Engineer: The target is a RadC-like JAB domain-containing protein from an unclassified Marinobacterium: MSKFTNQEQQVINAALSVIQNKLSQKNGLALPIEMQNYLRIRLACDKDEWLCAMFMNNQYRMISFQRLFRGPVSVSSFMLRVIARKALELNAAAVVLCQNHIEGDVVPRDEERELAGKVRDALALFSIRLLDHIFVSKKDSYSLAEYELLHLGR

The starting minibinder is: MVSFLDDYDRRILRRRRPLLERFYRRFRRLSGLPPREARRFFFAIILSFVWPNRIQRDAGLFDDSDESFKRSFREIMERYLRLIRAAR

Modelled complex:
């Protein structure tokens, strides 16, 4: 993985801070494209794949971003419990799941699609919405919510 | 397949399908993007409408008229067009 100089890291941190402020602002709703850009910047240089979650309040503003599981996704009740516990601890009203793919392909794997459905169902028991599951690489992003919209009229 | 839209979201979008098709044609023309990229951006615009619409609906402030839909969607589409122009 590439290493950034201290100066380059400062630029990256400043960009993340600006986007994070927009995502957390009380007076405006961040655009989904800004959320995808935040996630790409945050995960682009990770050497490992992570399953992450963005936890959000009832105005869909970010409370917290957390890396939850390292490595390939394997759907389990433990994974669901961890995601649900974190959401409840943070008093989140909504969650966005995010993963990076190390190889430049952002297309979701079958296990990753299965996870999204199970997380949605688990969170729904507590009236917490799963808003999206976003996959990122260095060059691109892929939103399952946007994909659903593509097939809405069929 | 997992669904990120509730039944109300789906109903609103299906009812407005002719308007959405008109907005898409306008967006493709104004953005100057290749068709595949324009389509991807347009779905992001739709999602950018769904989330605030849901928040307003939950607060009891929702106006379900065609005029309100057109106004809100146009405003969001204009914000995306500005972002695209700024990225050039």

Where do they meet?

Analyst: The binder's N-terminal loop lies against target Arg120, Arg129 to His133 and the helix bearing Glu148. Its second helix runs from target Leu149 to Tyr60, and its third reaches target Leu31. All structures and outcomes here are computed, not measured.

Engineer: Suppose the binder carries Phe41→Tyr + Ile55→Ala. Is it predicted to bind more poorly?

Analyst: No, better, and this mutant becomes the running best. Tyr41 grazes target Ile33, where Phe had no steady contact. Ala55 gives up Ile's packing against target Gln59 and Tyr60 and just brushes Asn58. Either substitution could be responsible.

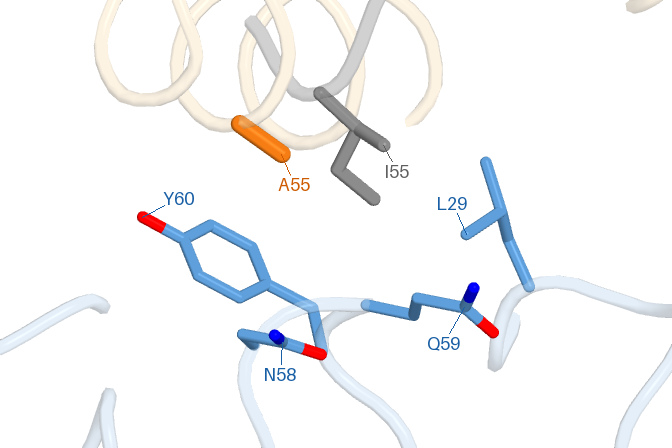
Ile55→Ala near target Asn58, Gln59 and Tyr60, with the old side chain gray, the new one orange and the target blue. In every panel, a dashed line is a polar contact in that particular model; the text goes by what most predictions agree on, which may be fewer bonds.

Engineer: How would you describe the predicted impact of Ala55→Leu?

Analyst: Negative, most likely. Leu packs against target Tyr60, and binder Arg17 gains a backbone partner in target Gly153, but binder Asp6 loses its salt bridge to target Arg129. Extra bulk here may disturb the fit nearby.

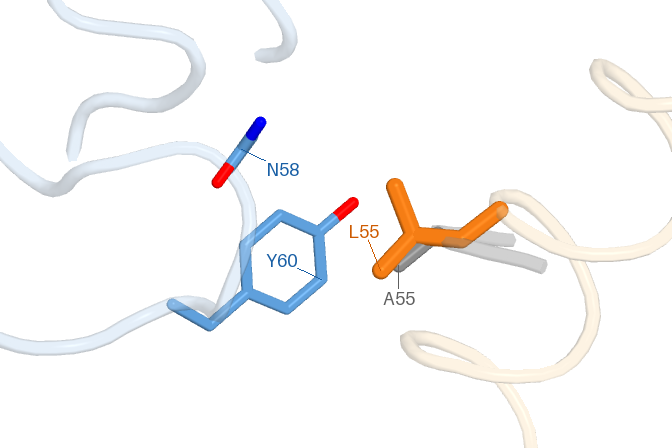
Ala55→Leu beside target Asn58 and Tyr60.

Engineer: Is Ile46→Leu + Leu83→Ile favourable or unfavourable in the predictions?

Analyst: Unfavourable. Position 46 slips from packing on target Leu149 to grazing it. Position 83 trades light contact with target Leu31 and Glu34 for packing on Ile33, while the binder's first helix lets go of target Leu152. Both swaps keep the hydrophobicity, so shape probably matters.

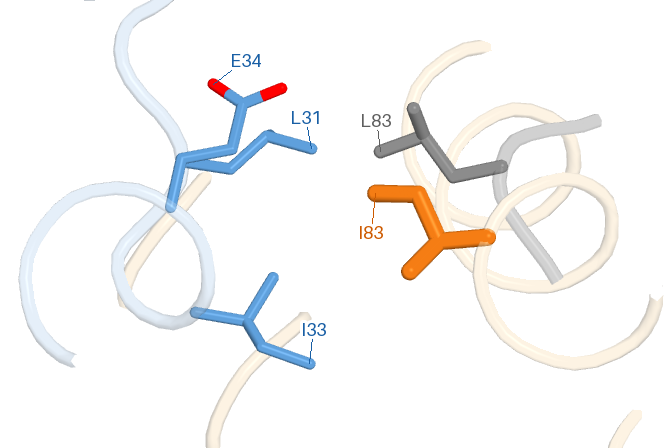
Leu83→Ile near target Leu31, Ile33 and Glu34.

Engineer: Is the Arg14→Lys + Trp51→Phe mutant an expected improvement over the running best?

Analyst: No, it's a step backward. Neither residue at 14 steadily touches the target. Trp51 spans target Pro32, Met35, Tyr60 and Leu131, whereas Phe keeps only Tyr60 and Leu131. The smaller ring is the likelier cause, though binder Arg40 also loses its salt bridge to target Asp140.

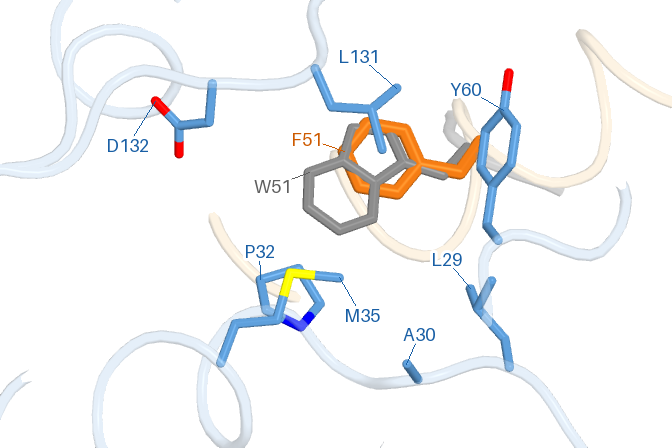
Trp51→Phe among target Pro32, Met35, Tyr60 and Leu131.

Engineer: With Phe43→Gly, would the modelled binding be poorer?

Analyst: No, better, and it is carried forward. Phe rested on target Glu146, Leu149 and Leu150, while Gly only skims Leu149. Binder Ala44 now packs against target Glu146, so removing the ring may let the helix settle closer, despite some contacts lost at target Glu148 and Leu152.

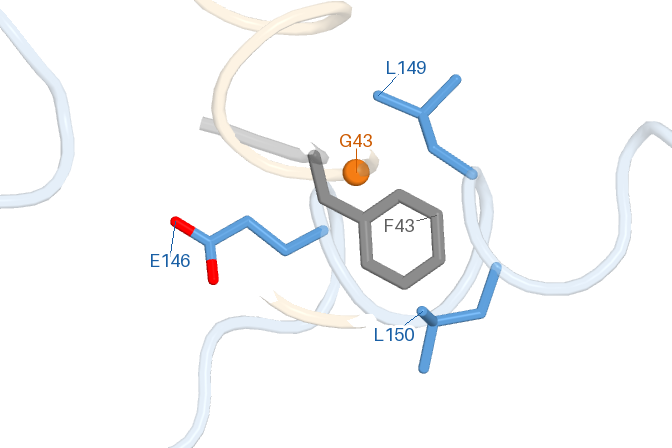
Phe43→Gly facing target Glu146, Leu149 and Leu150.

Engineer: What impact is expected from Ala44→Ser + Arg54→Gln?

Analyst: Positive, most likely, giving a new running best. Ser44 keeps the packing on target Glu146 and adds a hydrogen bond to it. Arg54 held a positive charge beside target Arg129; neutral Gln still packs there and also reaches Tyr60. Both changes make chemical sense, but their shares can't be separated.

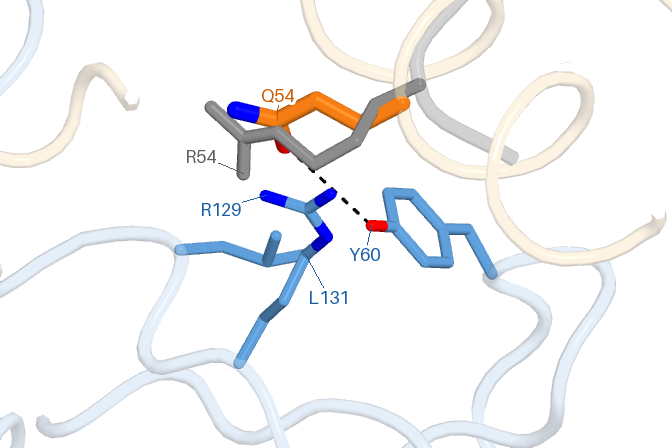
Arg54→Gln near target Tyr60, Arg129 and Leu131.

Engineer: State whether Trp51→Leu is favourable for predicted binding.

Analyst: Strongly unfavourable. Leu makes no steady contact, abandoning target Pro32, Met35, Tyr60 and Leu131, and binder Pro52 comes off target Leu29. As with Phe, a smaller hydrophobic side chain seems unable to span this patch.

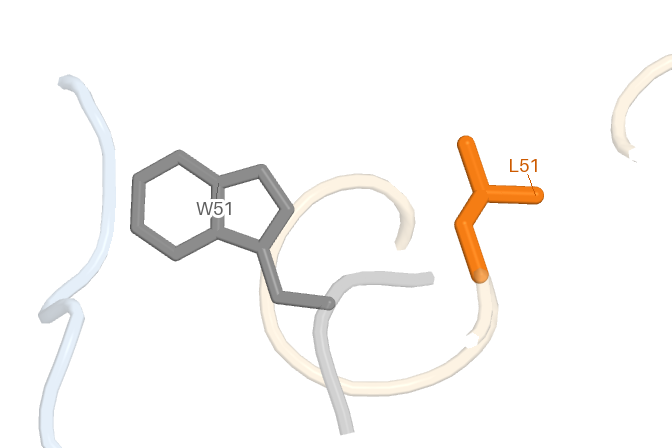
Trp51→Leu, with the old binder laid onto the new pose and no target residue near enough to draw.

Engineer: Does Ala55→Pro improve on the running best in the model?

Analyst: No, it falls behind. Ala55 by now packs against target Tyr60, as does Pro, but binder Trp51 and Gln54 both lose that tyrosine. Proline lacks the backbone NH a helix needs and may distort this turn.

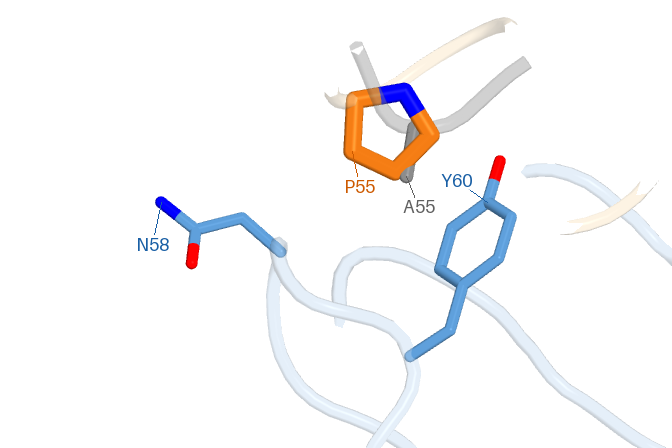
Ala55→Pro beside target Asn58 and Tyr60.

Engineer: Suppose Pro52→Leu is present. Is a poorer binder expected?

Analyst: No, about as good as before, so Pro stays. Leu only brushes target Leu29, which Pro packed against, and binder Leu83 leaves target Leu31. Those contacts appear to matter little.

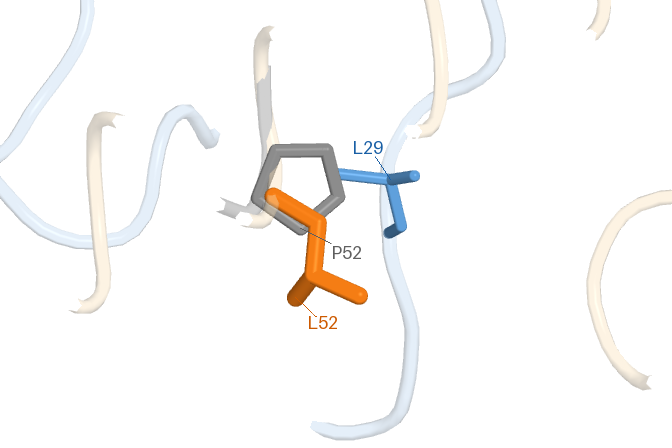
Pro52→Leu next to target Leu29.

Engineer: How would you describe the computed effect of Gln54→Ser?

Analyst: Very negative, most likely. Ser still touches target Tyr60 and swaps packing on Arg129 for a hydrogen bond to it. Binder Leu83 again leaves target Leu31. Gln's longer side chain may fill the space better, though the contacts don't fully explain so large a drop.

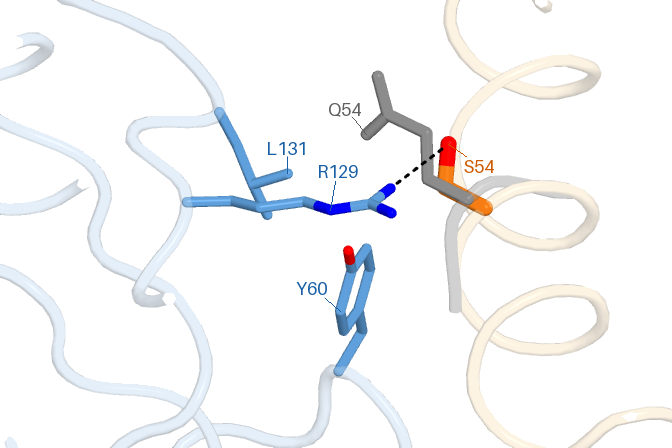
Gln54→Ser near target Tyr60, Arg129 and Leu131.

Engineer: Do the predictions find Ser3→Glu + Phe4→His favourable or unfavourable?

Analyst: Highly unfavourable. Glu3 keeps the backbone hydrogen bond to target Arg120 but loses Ser's bond to Glu148, and binder Val2 loosens. His4 retains Phe's contacts, including target Leu130, Leu131 and Leu144, but is more polar. Either an acid near target Glu148 or a polar ring among leucines could be costly.

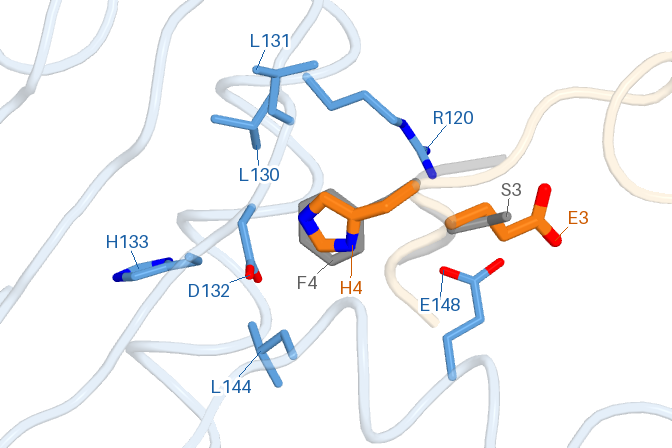
Ser3→Glu + Phe4→His near target Arg120, Leu130, Leu131, Leu144 and Glu148.

Engineer: Is Phe4→Leu + Ala55→Gly a predicted improvement?

Analyst: No, it's a long step backward. Leu4 keeps target Leu130 and Asp132 and picks up Arg120, but loses Leu131, Leu144 and Ala145. Gly55 hardly reaches target Tyr60, which binder Gln54 also loses. An underfilled pocket and a more flexible helix are both plausible causes.

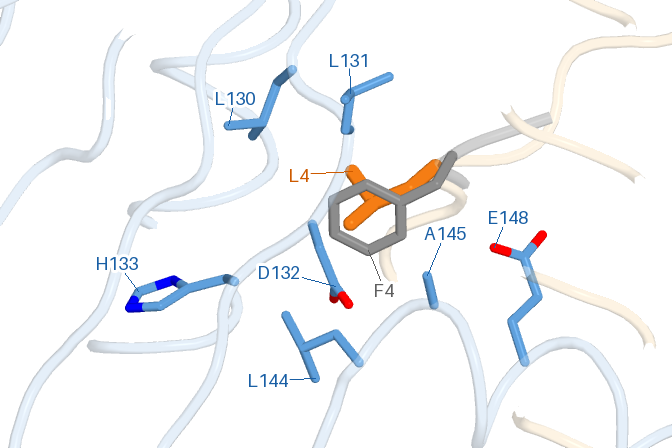
Phe4→Leu among target Leu130, Leu131, Asp132, Leu144 and Ala145.

Engineer: Would Asp6→Glu + Gly43→Phe make the modelled binding poorer?

Analyst: Yes, much poorer. Glu6 preserves the salt bridge to target Arg129. Phe43 regains target Glu146, Leu149 and Leu150, but binder Ser44 loses both its packing and its hydrogen bond with Glu146. That fits the earlier hint that the ring holds position 44 away, although Glu6 may contribute.

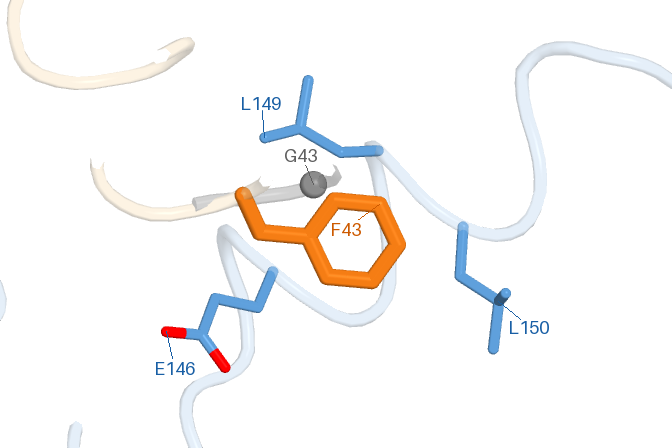
Gly43→Phe facing target Glu146, Leu149 and Leu150.

Engineer: What is the predicted impact of Ile46→Val?

Analyst: Negligible, most likely, and Ile stays. Val packs on target Leu149 as Ile does. Both branch at the beta carbon, which may suit this contact better than the shape of Leu.

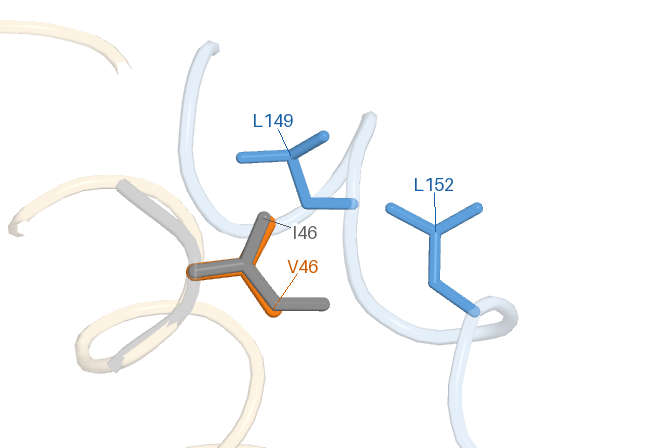
Ile46→Val near target Leu149 and Leu152.

Engineer: State whether Leu5→Arg + Ser44→Tyr is expected to be favourable.

Analyst: Very unfavourable. The complex can't be placed reliably, so the new contacts are unknown. Leu5 lay against target Glu148, Leu149 and Leu152, and Ser44 bonded to Glu146. A charge beside those leucines or a large ring in Ser's place could each disrupt the fit.

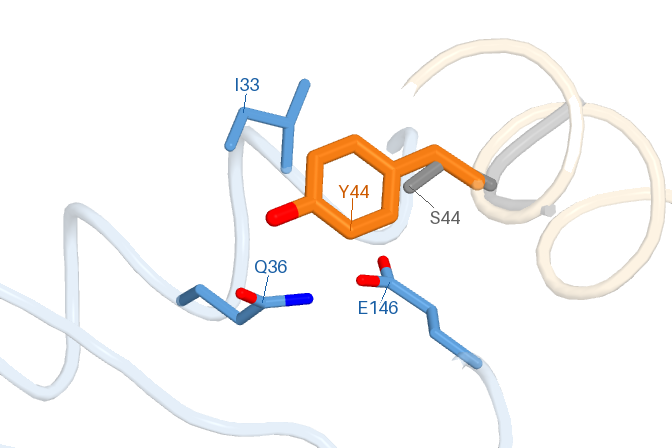
Ser44→Tyr, laid onto the earlier design's pose, near target Ile33, Gln36 and Glu146.

Engineer: Is the Arg40→Trp + Gly43→His mutant predicted to beat the running best?

Analyst: No, it falls far behind, and the binder sits differently. Arg40 only grazed target Leu150; Trp packs on Pro32, Met35 and Asp132, hydrogen bonding to the last. His43 packs on target Leu149, which Gly skimmed, and bonds to the backbone of Ala145. These contacts belong to another pose, perhaps forced by the added bulk.

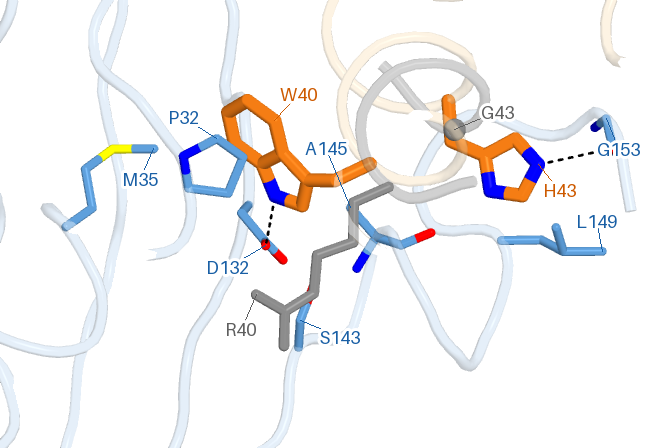
Arg40→Trp + Gly43→His, with the old binder laid onto the new pose, near target Pro32, Met35, Asp132, Ala145 and Leu149.

Engineer: Which design comes out best overall?

Analyst: The one carrying Phe41→Tyr + Phe43→Gly + Ala44→Ser + Arg54→Gln + Ile55→Ala. It has a confidently modelled interface and is predicted to bind far better than the start: MVSFLDDYDRRILRRRRPLLERFYRRFRRLSGLPPREARRYFGSIILSFVWPNQAQRDAGLFDDSDESFKRSFREIMERYLRLIRAAR

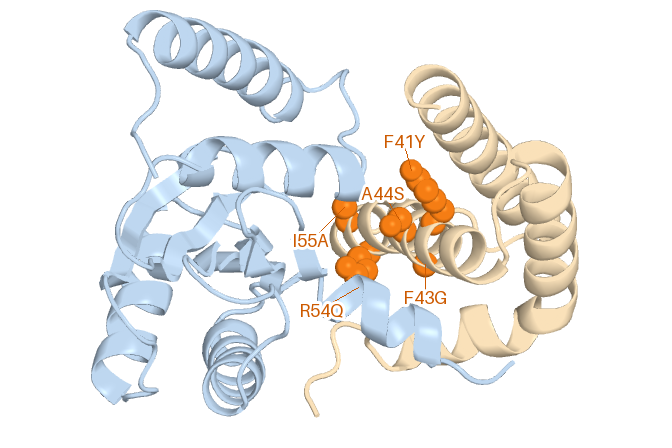
The whole final complex, with the target pale blue, the binder pale orange and side chains that differ from the start as orange spheres.

Engineer: What does this target want from a binder?

Analyst: The predictions favour a large aromatic, Trp51, across target Pro32, Met35, Tyr60 and Leu131. They also favour keeping the loop's Ser3, Phe4 and Leu5 around target Glu148 and the nearby leucines, although each is changed only alongside another substitution. Binder Asp6 supplies an acid for target Arg129.

Along the second helix they favour Gly43 and a small hydrogen bonder, Ser44, facing target Glu146, then Ile or Val at 46 against Leu149. Near target Tyr60 and Arg129 they favour neutral, fairly long Gln54 and compact Ala55. Position 52 accepts Pro or Leu.

They argue against shrinking Trp51 or Gln54, placing rings at 43, and putting Leu or Pro at 55. Added contacts alone are a poor guide, since giving a neighbour room to pack can be worth more.